# Side-chain swaps in an antibody Fv against a SpoIIAA-like protein

The target was a SpoIIAA-like protein from Pseudomonadota.

Target sequence: MPVHWTISHPTRLVVAVAKDEVSIQDIEQYFAGVTAGGAMSYRKIFEIAATARGLDPAGLEKLGARLLYYAQHGQVGPVAIVAPTDESYAQAEIFAKAAKVRRPLAIFREMHEARHWLDAQPVEQPAKS

Starting Fv, numbered sequentially along each chain: VH: QVQLLQSGAELVRPGSSVKISCKASGYTYTHRYMHWVKQRPGQGLEWIGQIFIYYDYAHYNGNFRDKATLTADKSSSTAYMHLSSLTSEDSAVYFCAREYNVVIPEIYWGQGTLVTVSA VL: DIQMTQSPASLSVSVGETVTITCRASENVYDHVIWYQQKQGKSPQLLVYAADQLADGVPSRFSGSGSGTQYSLKINSLQSEDFGSYYCQHDFGTEITFGAGTKLEIK

Folding the sequences together gives this model.
Amino acid sequence: MPVHWTISHPTRLVVAVAKDEVSIQDIEQYFAGVTAGGAMSYRKIFEIAATARGLDPAGLEKLGARLLYYAQHGQVGPVAIVAPTDESYAQAEIFAKAAKVRRPLAIFREMHEARHWLDAQPVEQPAKS
Amino acid sequence: QVQLLQSGAELVRPGSSVKISCKASGYTYTHRYMHWVKQRPGQGLEWIGQIFIYYDYAHYNGNFRDKATLTADKSSSTAYMHLSSLTSEDSAVYFCAREYNVVIPEIYWGQGTLVTVSA
Amino acid sequence: DIQMTQSPASLSVSVGETVTITCRASENVYDHVIWYQQKQGKSPQLLVYAADQLADGVPSRFSGSGSGTQYSLKINSLQSEDFGSYYCQHDFGTEITFGAGTKLEIK
């Protein structure tokens, strides 16, 4: 599977990695899996591995816009995106701009930066009223 | 720090065209949307369009689709806007601006380029 | 497209007064609202992002608030350097729309 994820309920954390040939469908399956696992409100790390390919700007815009569908049942938790290459960083920026849900989101080149930022985020926050 | 430097003022005739430039420093310029904004004298700000430099991927305000063409050269960190079929309505200051990113709240505006279309 | 209706269009006030400028979006923009100050002949300057986050170096007398479709910029204890034009903007999604602006004149 091009996108692998693990849900930790004790720490309320999702860790995901996309690698090799990744389609928009693969990422949408990840959204669905996190939602079905009751973890949409959890803190998340999503790594775009250096080997990942197959994501285009228009597809990423559509994917960002569709995140609202998966968030309709509650708060969406913070996400740190690890994007080590120029291309993966560009892909993350396009997705982030198109994403239409309220949540902390940050993009980093390296995992250690992402973990540091995420440790400063709340484990779960009520929706802004 | 990051600077957006625009080309100089233009005095042009109706029916002609003009190409203005916006040069940025640093490679992170290519991984952001660059916006173009029009401001007529004494008027508000009007969004023309955006370009994602890394992919040369542009999107336009419908009112400018037949007026403006956005391009970029990532090797020189320069964005361009071509304005065609100029009329007096096109006389304005034109700004480039690097987009606010929800992750990193960095917004940089160019100094503006005055375009004067004189009959 | 999402429209931003900004009011008032102009305001004449004295130093020390409190000013509130409003911006109404035609649909929910999910706090993706930016406020700018623009001095005559200059580029816009960032004041507030994400509806209520004060940009670095902006005096604490400025504040942003709001949610949904209704957003405001407040200036407490107006100073003489605060005159100029103010603009709201949304950046929700890939489209951008500016409010029409508010010209703030010192009485």
């Amino acid at each position: 599977m091009p996108v692998h994820w693990t849900i930790s309920h004790p720490t309320r954390l999702v860790v995901a990695v996309a690698k090799d040939e990744v389609s928009i469908q693969d990422i949408e399956q990840y959204f669905a899996g996190v939602t079905a696992g009751g973890a949409m409100s959890y803190r998340k790390i999503f790594e775009i591995a250096a080997t990942a390919r197959g994501l285009d700007p228009a597809g990423l815009e559509k994917l960002g816009a569709r995140l609202l569908y998966y968030a309709q049942h509650g708060q969406v938790g913070p996400v740190a995106i690890v994007a080590p290459t120029d291309e993966s960083y560009a892909q993350a920026e396009i997705f982030a701009k198109a994403a239409k849900v309220r949540r902390p989101l940050a993009i980093f080149r390296e995992m250690h930066e992402a973990r540091h930022w995420l440790d400063a985020q709340p484990v779960e926050q009520p929706a802004k009223s | 720090q990051v600077q957006l430097l625009q080309s100089g003022a233009e005095l042009v005739r109706p029916g002609s065209s003009v190409k203005i430039s916006c040069k940025a420093s640093g490679y992170t310029y290519t991984h952001r949307y660059m916006h173009w904004v029009k401001q007529r004298p004494g008027q508000g700000l009007e969004w023309i369009g955006q370009i994602f430099i890394y992919y040369d991927y542009a999107h336009y305000n419908g009112n400018f689709r037949d007026k403006a063409t956005l391009t970029a050269d990532k090797s020189s960190s320069t964005a361009y806007m071509h304005l065609s079929s100029l009329t007096s309505e096109d006389s304005a200051v034109y700004f480039c601006a690097r987009e606010y990113n929800v992750v990193i709240p960095e917004i940089y505006w160019g100094q503006g380029t005055l375009v004067t279309v004189s009959a | 497209d999402i429209q931003m209706t900004q009011s008032p269009a102009s305001l004449s006030v004295s130093v020390g007064e409190t000013v509130t400028i409003t911006c109404r979006a035609s649909e929910n923009v999910y706090d993706h609202v930016i406020w700018y100050q623009q001095k005559q002949g200059k580029s816009p300057q960032l004041l507030v992002y994400a509806a209520d986050q004060l940009a670095d170096g902006v005096p604490s007398r400025f504040s942003g608030s709001g949610s949904g479709t209704q957003y405001s910029l407040k200036i407490n204890s107006l100073q003489s350097e605060d005159f100029g034009s103010y603009y709201c903007q949304h950046d929700f999604g890939t489209e951008i729309t500016f409010g029409a602006g508010t010209k703030l004149e010192i009485k």

Nothing was measured experimentally; all structures and binding effects were computational predictions.

## 1. VH Y57H

VH Y57, in CDR-H2, lay against target P57 and E61 and hydrogen-bonded to the glutamate. Taken alone, the Y57H mutant was predicted to bind about as tightly as the starting design, which remained the running best. Histidine kept the hydrogen bond and the proline contact, so the lost packing against E61 probably mattered little.

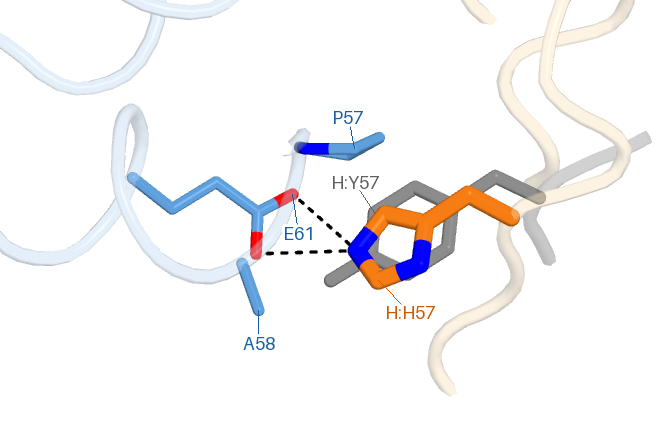
VH Y57H beside target P57, A58 and E61, with the old side chain gray, the new one orange and target residues blue. Only one of the repeated predictions is pictured each time, with dashes for its possible hydrogen bonds; only those that persist from model to model count as bonds in the text.

## 2. VH Y100G

VH Y100, in CDR-H3, had no lasting contact with the target. The swap to glycine left predicted affinity about unchanged and was not kept. Glycine made no contact either. Elsewhere, VH V103 left target L105 while VL Y30 gained a hydrogen bond to target Q72, changes that may have offset each other.

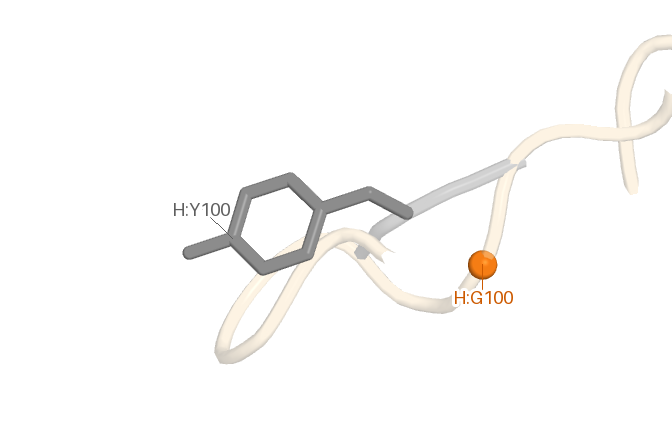
VH Y100G, with no target residue near enough to draw.

## 3. VH Y55R/I104V

VH Y55, in CDR-H2, rested on target P57, A90 and I94, whereas VH I104, in CDR-H3, had no steady partner. The pair's effect on predicted binding was a large reduction, and it was discarded. The mutant could not be placed reliably on the target. A charge on that nonpolar patch was a plausible cause, but the swaps were not tested separately.

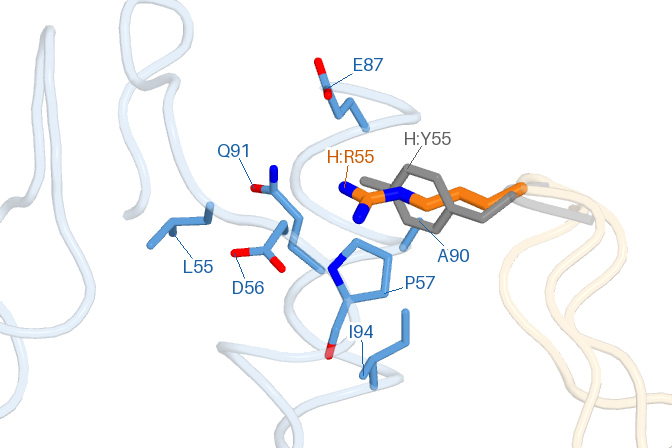
VH Y55R laid onto the earlier design's pose, near target P57, A90, Q91 and I94.

## 4. VH Y27P/F52D

VH Y27, in CDR-H1, did not engage the target, while VH F52, in CDR-H2, covered the helical target residues A90, E93 and I94. The mutant was predicted to bind far less tightly than the running best and was dropped. No dependable bound structure emerged. Aspartate may have removed nonpolar packing and repelled target E93, although proline could also have distorted CDR-H1.

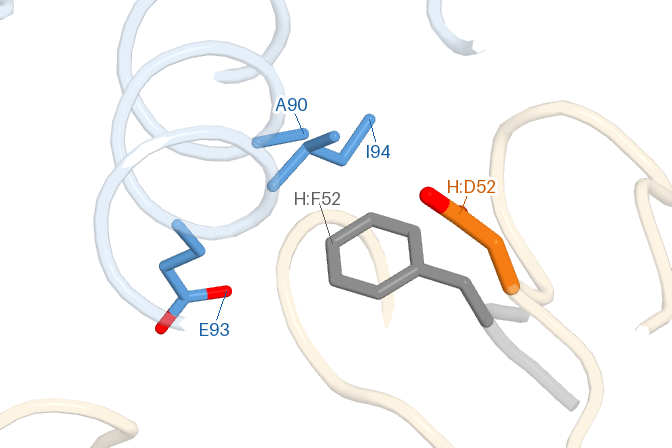
VH F52D with target A90, E93 and I94.

## 5. VL H32N

VL H32, in CDR-L1, only grazed target V101. The swap to asparagine raised predicted affinity, and the mutant became the running best. VL N32 lay against target K100 and hydrogen-bonded to its backbone. Loops often leave backbone groups available, and the small amide probably reached this one more readily than the ring had.

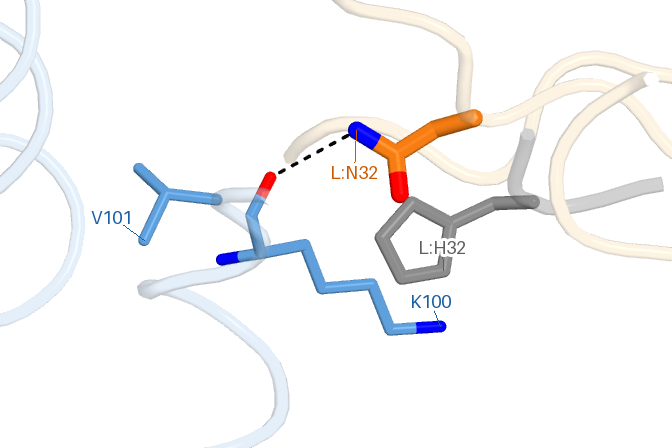
VL H32N with target K100 and V101.

## 6. VH Y33R/F52M

VH Y33, in CDR-H1, hydrogen-bonded to target E61 and leaned on target K97; VH F52 covered target A90, E93 and I94. Relative to the running best, the computed effect was much weaker binding, and neither swap was kept.

Arginine formed a salt bridge with target E93 and bonded to its backbone, but brought positive charge close to target K97. Methionine held only A90 and I94 of the old patch. Despite new hydrogen bonds elsewhere, VH H31 lost its bond to target D86, and VH H59 and V103 lost packing. Charge repulsion and loss of the aromatic ring at VH 52 may both have contributed.

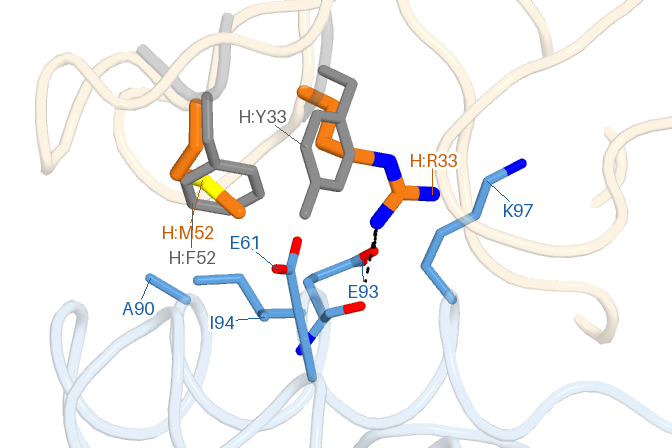
VH Y33R/F52M with target E61, A90, E93, I94 and K97.

## 7. VH Y33V

VH Y33, the partner of target E61 and K97, was next changed to valine. Taken alone, this swap gave a mutant expected to bind about as tightly as the running best, and tyrosine stayed. Valine still touched K97 but lost the bond to E61, which thus appeared dispensable. Nearby adjustments may have compensated: VH F52 traded target A90 and E93 for K97, and VH Y55 bonded to target Q91.

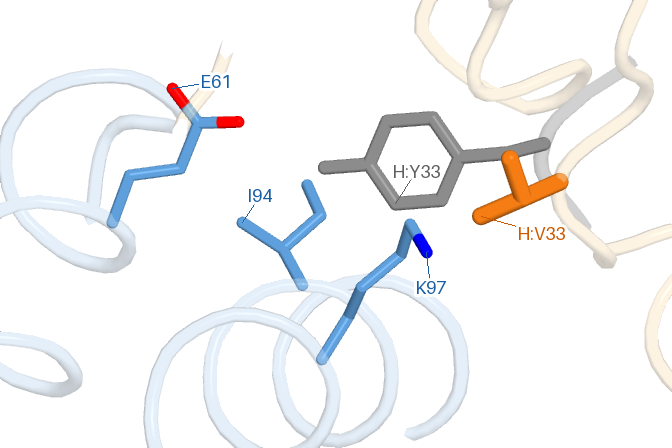
VH Y33V with target E61, I94 and K97.

## 8. VH V102I/VL F92Y

VH V102, in CDR-H3, touched target A96, and VL F92, in CDR-L3, touched target L68. The swaps kept modelled affinity about level and were not carried forward. Both contacts survived, and isoleucine also reached target K100. These sites seemed to tolerate slightly larger side chains without rewarding them.

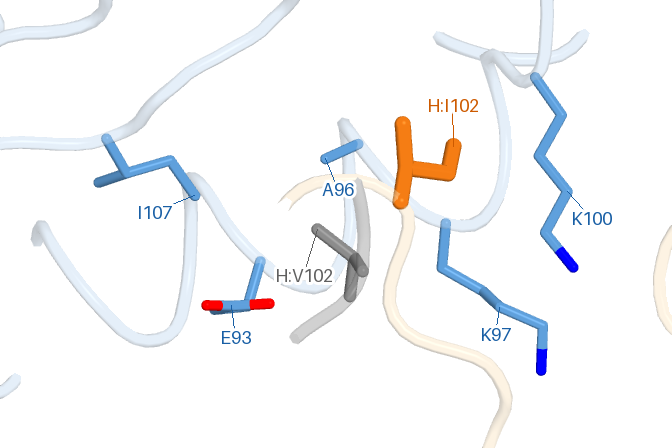
VH V102I with target E93, A96, K97, K100 and I107.

## 9. VL Y30E

VL Y30, in CDR-L1, lay on L68 in a target helix. Glutamate did essentially nothing to predicted binding, and the running best stood. The new side chain found no stable partner, while VH E99 gained packing against target K97. Either the leucine contact was worth little or that gain balanced its loss.

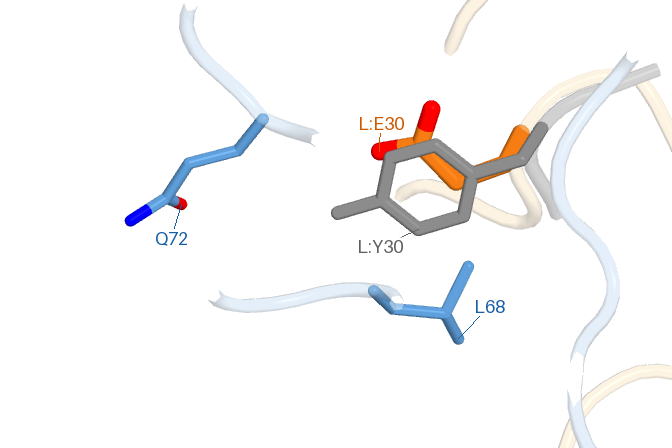
VL Y30E with target L68 and Q72.

## 10. VH N101T/V103N

In CDR-H3, VH N101 made no persistent contact, and VH V103 rested on target L105. The double mutant was predicted to bind more tightly than the running best and replaced it.

VH N103 hydrogen-bonded to the backbone of target I107, while VH T101 merely brushed target E93. VH V102 now met target L105, and VH E99 settled against target K97. An amide suited to the strand's backbone, with a neighbor taking over the nonpolar contact, offered a likely explanation, though neither swap could be credited alone.

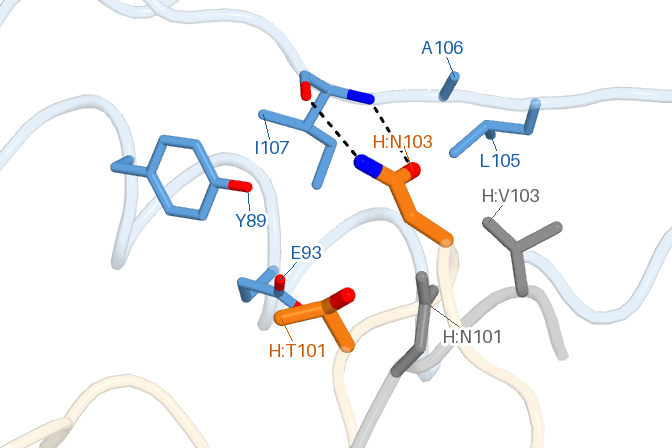
VH N101T/V103N, with the earlier binder laid onto the mutant's pose, near target E93, L105, A106 and I107.

## 11. VH Y33H/Y54N

VH Y33 contacted target E61 and K97, and VH Y54, in CDR-H2, spread over target D86, E87 and A90. The swaps sharply lowered predicted affinity and were rejected. The mutant's placement was too uncertain for contacts to be read. Because valine had been tolerated at VH 33, suspicion fell on the lost ring at VH 54, but histidine could have carried its own cost.

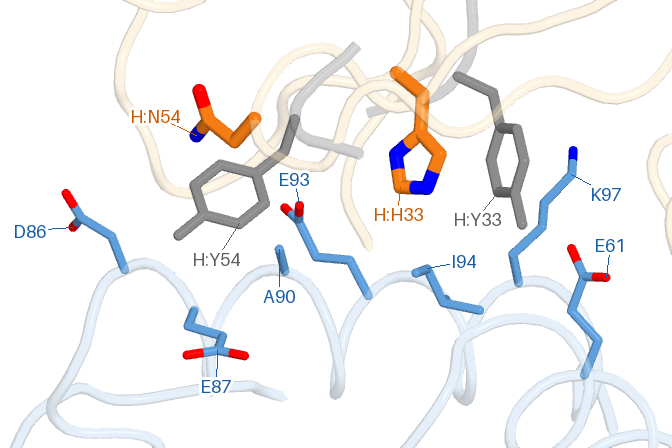
VH Y33H/Y54N with target E61, D86, E87, A90 and K97.

## 12. VH A58I

VH A58, in CDR-H2, had no regular contact with the target. The effect of isoleucine was to improve computed binding, and the mutant became the running best. Isoleucine did not engage the target either, although VL Y30 gained a hydrogen bond to target Q72. The local contacts did not explain the result.

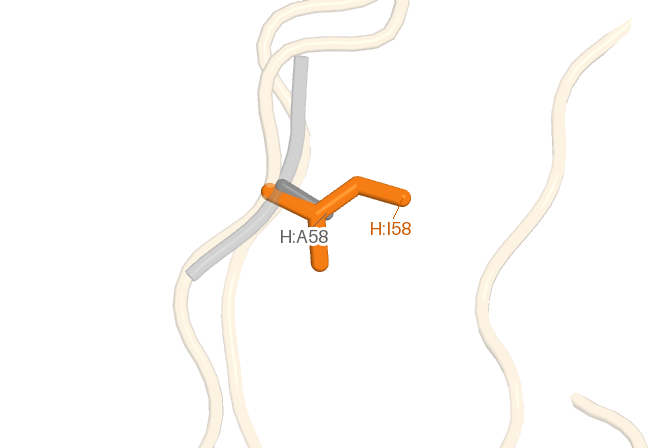
VH A58I, with no target residue within drawing range.

## 13. VH H31L/VL T94F/VL E95P

VH H31, in CDR-H1, sat against target D86, Y89 and A90 and hydrogen-bonded to the D86 backbone. VL T94 and E95, in CDR-L3, lacked steady partners. Together, the swaps gave a mutant predicted to bind more tightly, and it became the running best.

Leucine kept the packing without the hydrogen bond, VL F94 skimmed target E61, and VL P95 made no lasting contact. VH V102 gained target K97, while VL Y30 lost its bond to target Q72. A better nonpolar fit at VH 31 or a stiffer CDR-L3 might have helped, but their shares were unresolved.

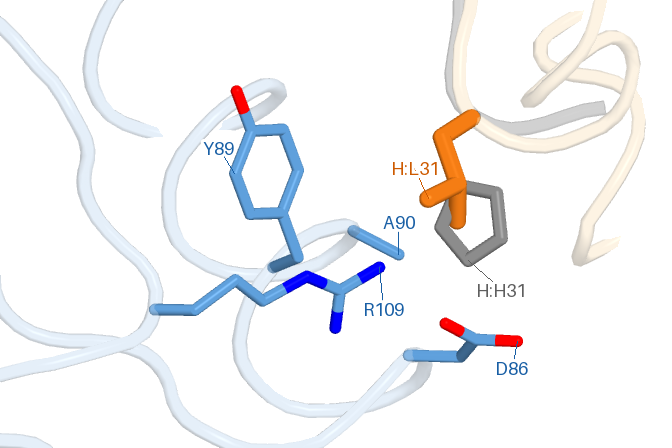
VH H31L with target D86, Y89, A90 and R109.

## 14. VL Y30L

VL Y30 still rested on target L68. The swap to leucine left expected affinity about where it was and was not adopted. Leucine made only glancing contact with target L68 and K100. As with glutamate earlier, the result suggested that the ring was not essential.

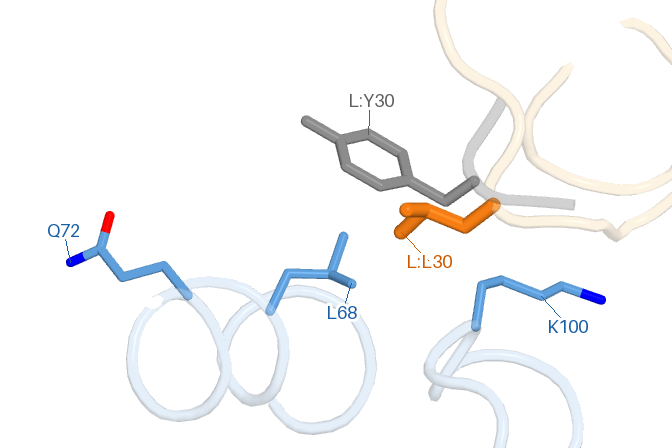
VL Y30L with target L68, Q72 and K100.

## 15. VH Y54F

VH Y54 lay across target D86, E87 and A90. Removing its hydroxyl had essentially no effect on predicted binding, and tyrosine was retained. Phenylalanine covered the same residues, which implied that the ring supplied the useful contact with this helix.

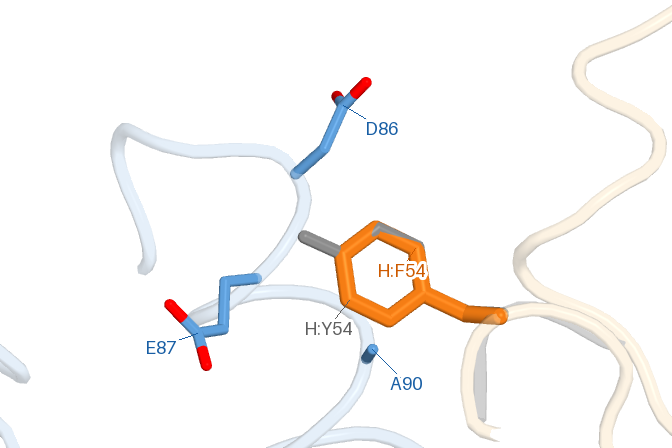
VH Y54F with target D86, E87 and A90.

## 16. VL Y30L/Q53N

VL Y30 touched target L68, and VL Q53, in CDR-L2, just reached target R102. The mutant was predicted to bind about as tightly as the running best and was set aside. Leucine this time sat against L68, while asparagine stayed at the fringe of R102. The largely unchanged contacts probably accounted for the tie.

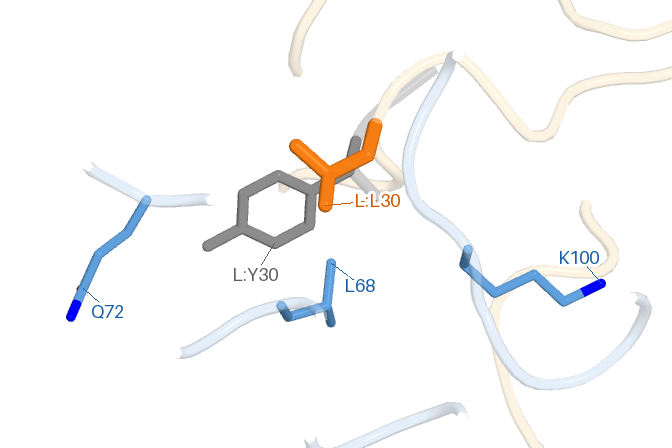
VL Y30L in the double mutant, with target L68, Q72 and K100.

## The overall best and what the predictions favored

The best design was the mutant of section 13, carrying VH H31L/A58I/N101T/V103N and VL H32N/T94F/E95P. It was predicted to bind far better than the starting Fv, through a confidently modelled interface.

Final sequence: VH: QVQLLQSGAELVRPGSSVKISCKASGYTYTLRYMHWVKQRPGQGLEWIGQIFIYYDYIHYNGNFRDKATLTADKSSSTAYMHLSSLTSEDSAVYFCAREYTVNIPEIYWGQGTLVTVSA VL: DIQMTQSPASLSVSVGETVTITCRASENVYDNVIWYQQKQGKSPQLLVYAADQLADGVPSRFSGSGSGTQYSLKINSLQSEDFGSYYCQHDFGFPITFGAGTKLEIK

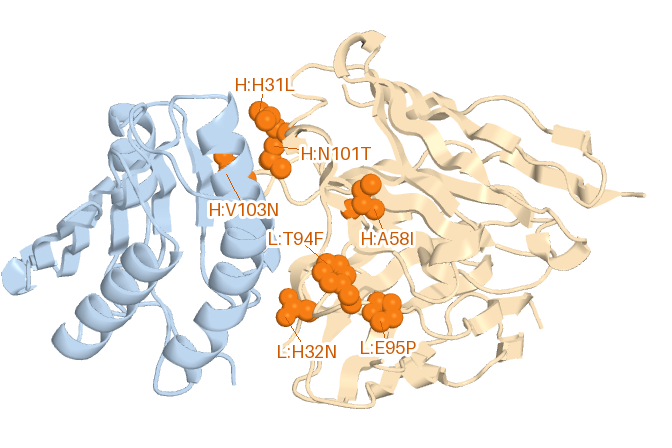
The whole final complex, with the target pale blue, the binder pale orange and side chains that differ from the start as orange spheres.

The predictions favored nonpolar cover for the target helix around A90 and I94, supplied by VH L31 and the rings of VH F52, Y54 and Y55. Phenylalanine served as well as tyrosine at VH 54. Nearby, the aliphatic VH V102 spanned that helix and the target strand bearing L105 and I107.

Around this core they favored polar side chains with matching partners. The amides of VL N32 and VH N103 bonded to the target backbone at K100 and I107, respectively, and VH Y57 and H59 bonded to target E61. Acidic residues met the target's basic ones: VH E99 paired with K97, VL D91 with K100, VL D31 with R102 and K128, and VL D52 with R102, though no swap tested these salt bridges. VL 30 was permissive, and VH 33 accepted tyrosine or valine. Isoleucine was preferred to alanine at VH 58 without any direct contact.

The predictions argued chiefly against giving up the CDR-H2 rings. Every mutant with a large predicted loss had replaced the aromatic residue at VH 52, 54 or 55 with a nonaromatic one, although always alongside another swap. Charged or small polar side chains at those positions, and positive charge beside target K97, appeared best avoided.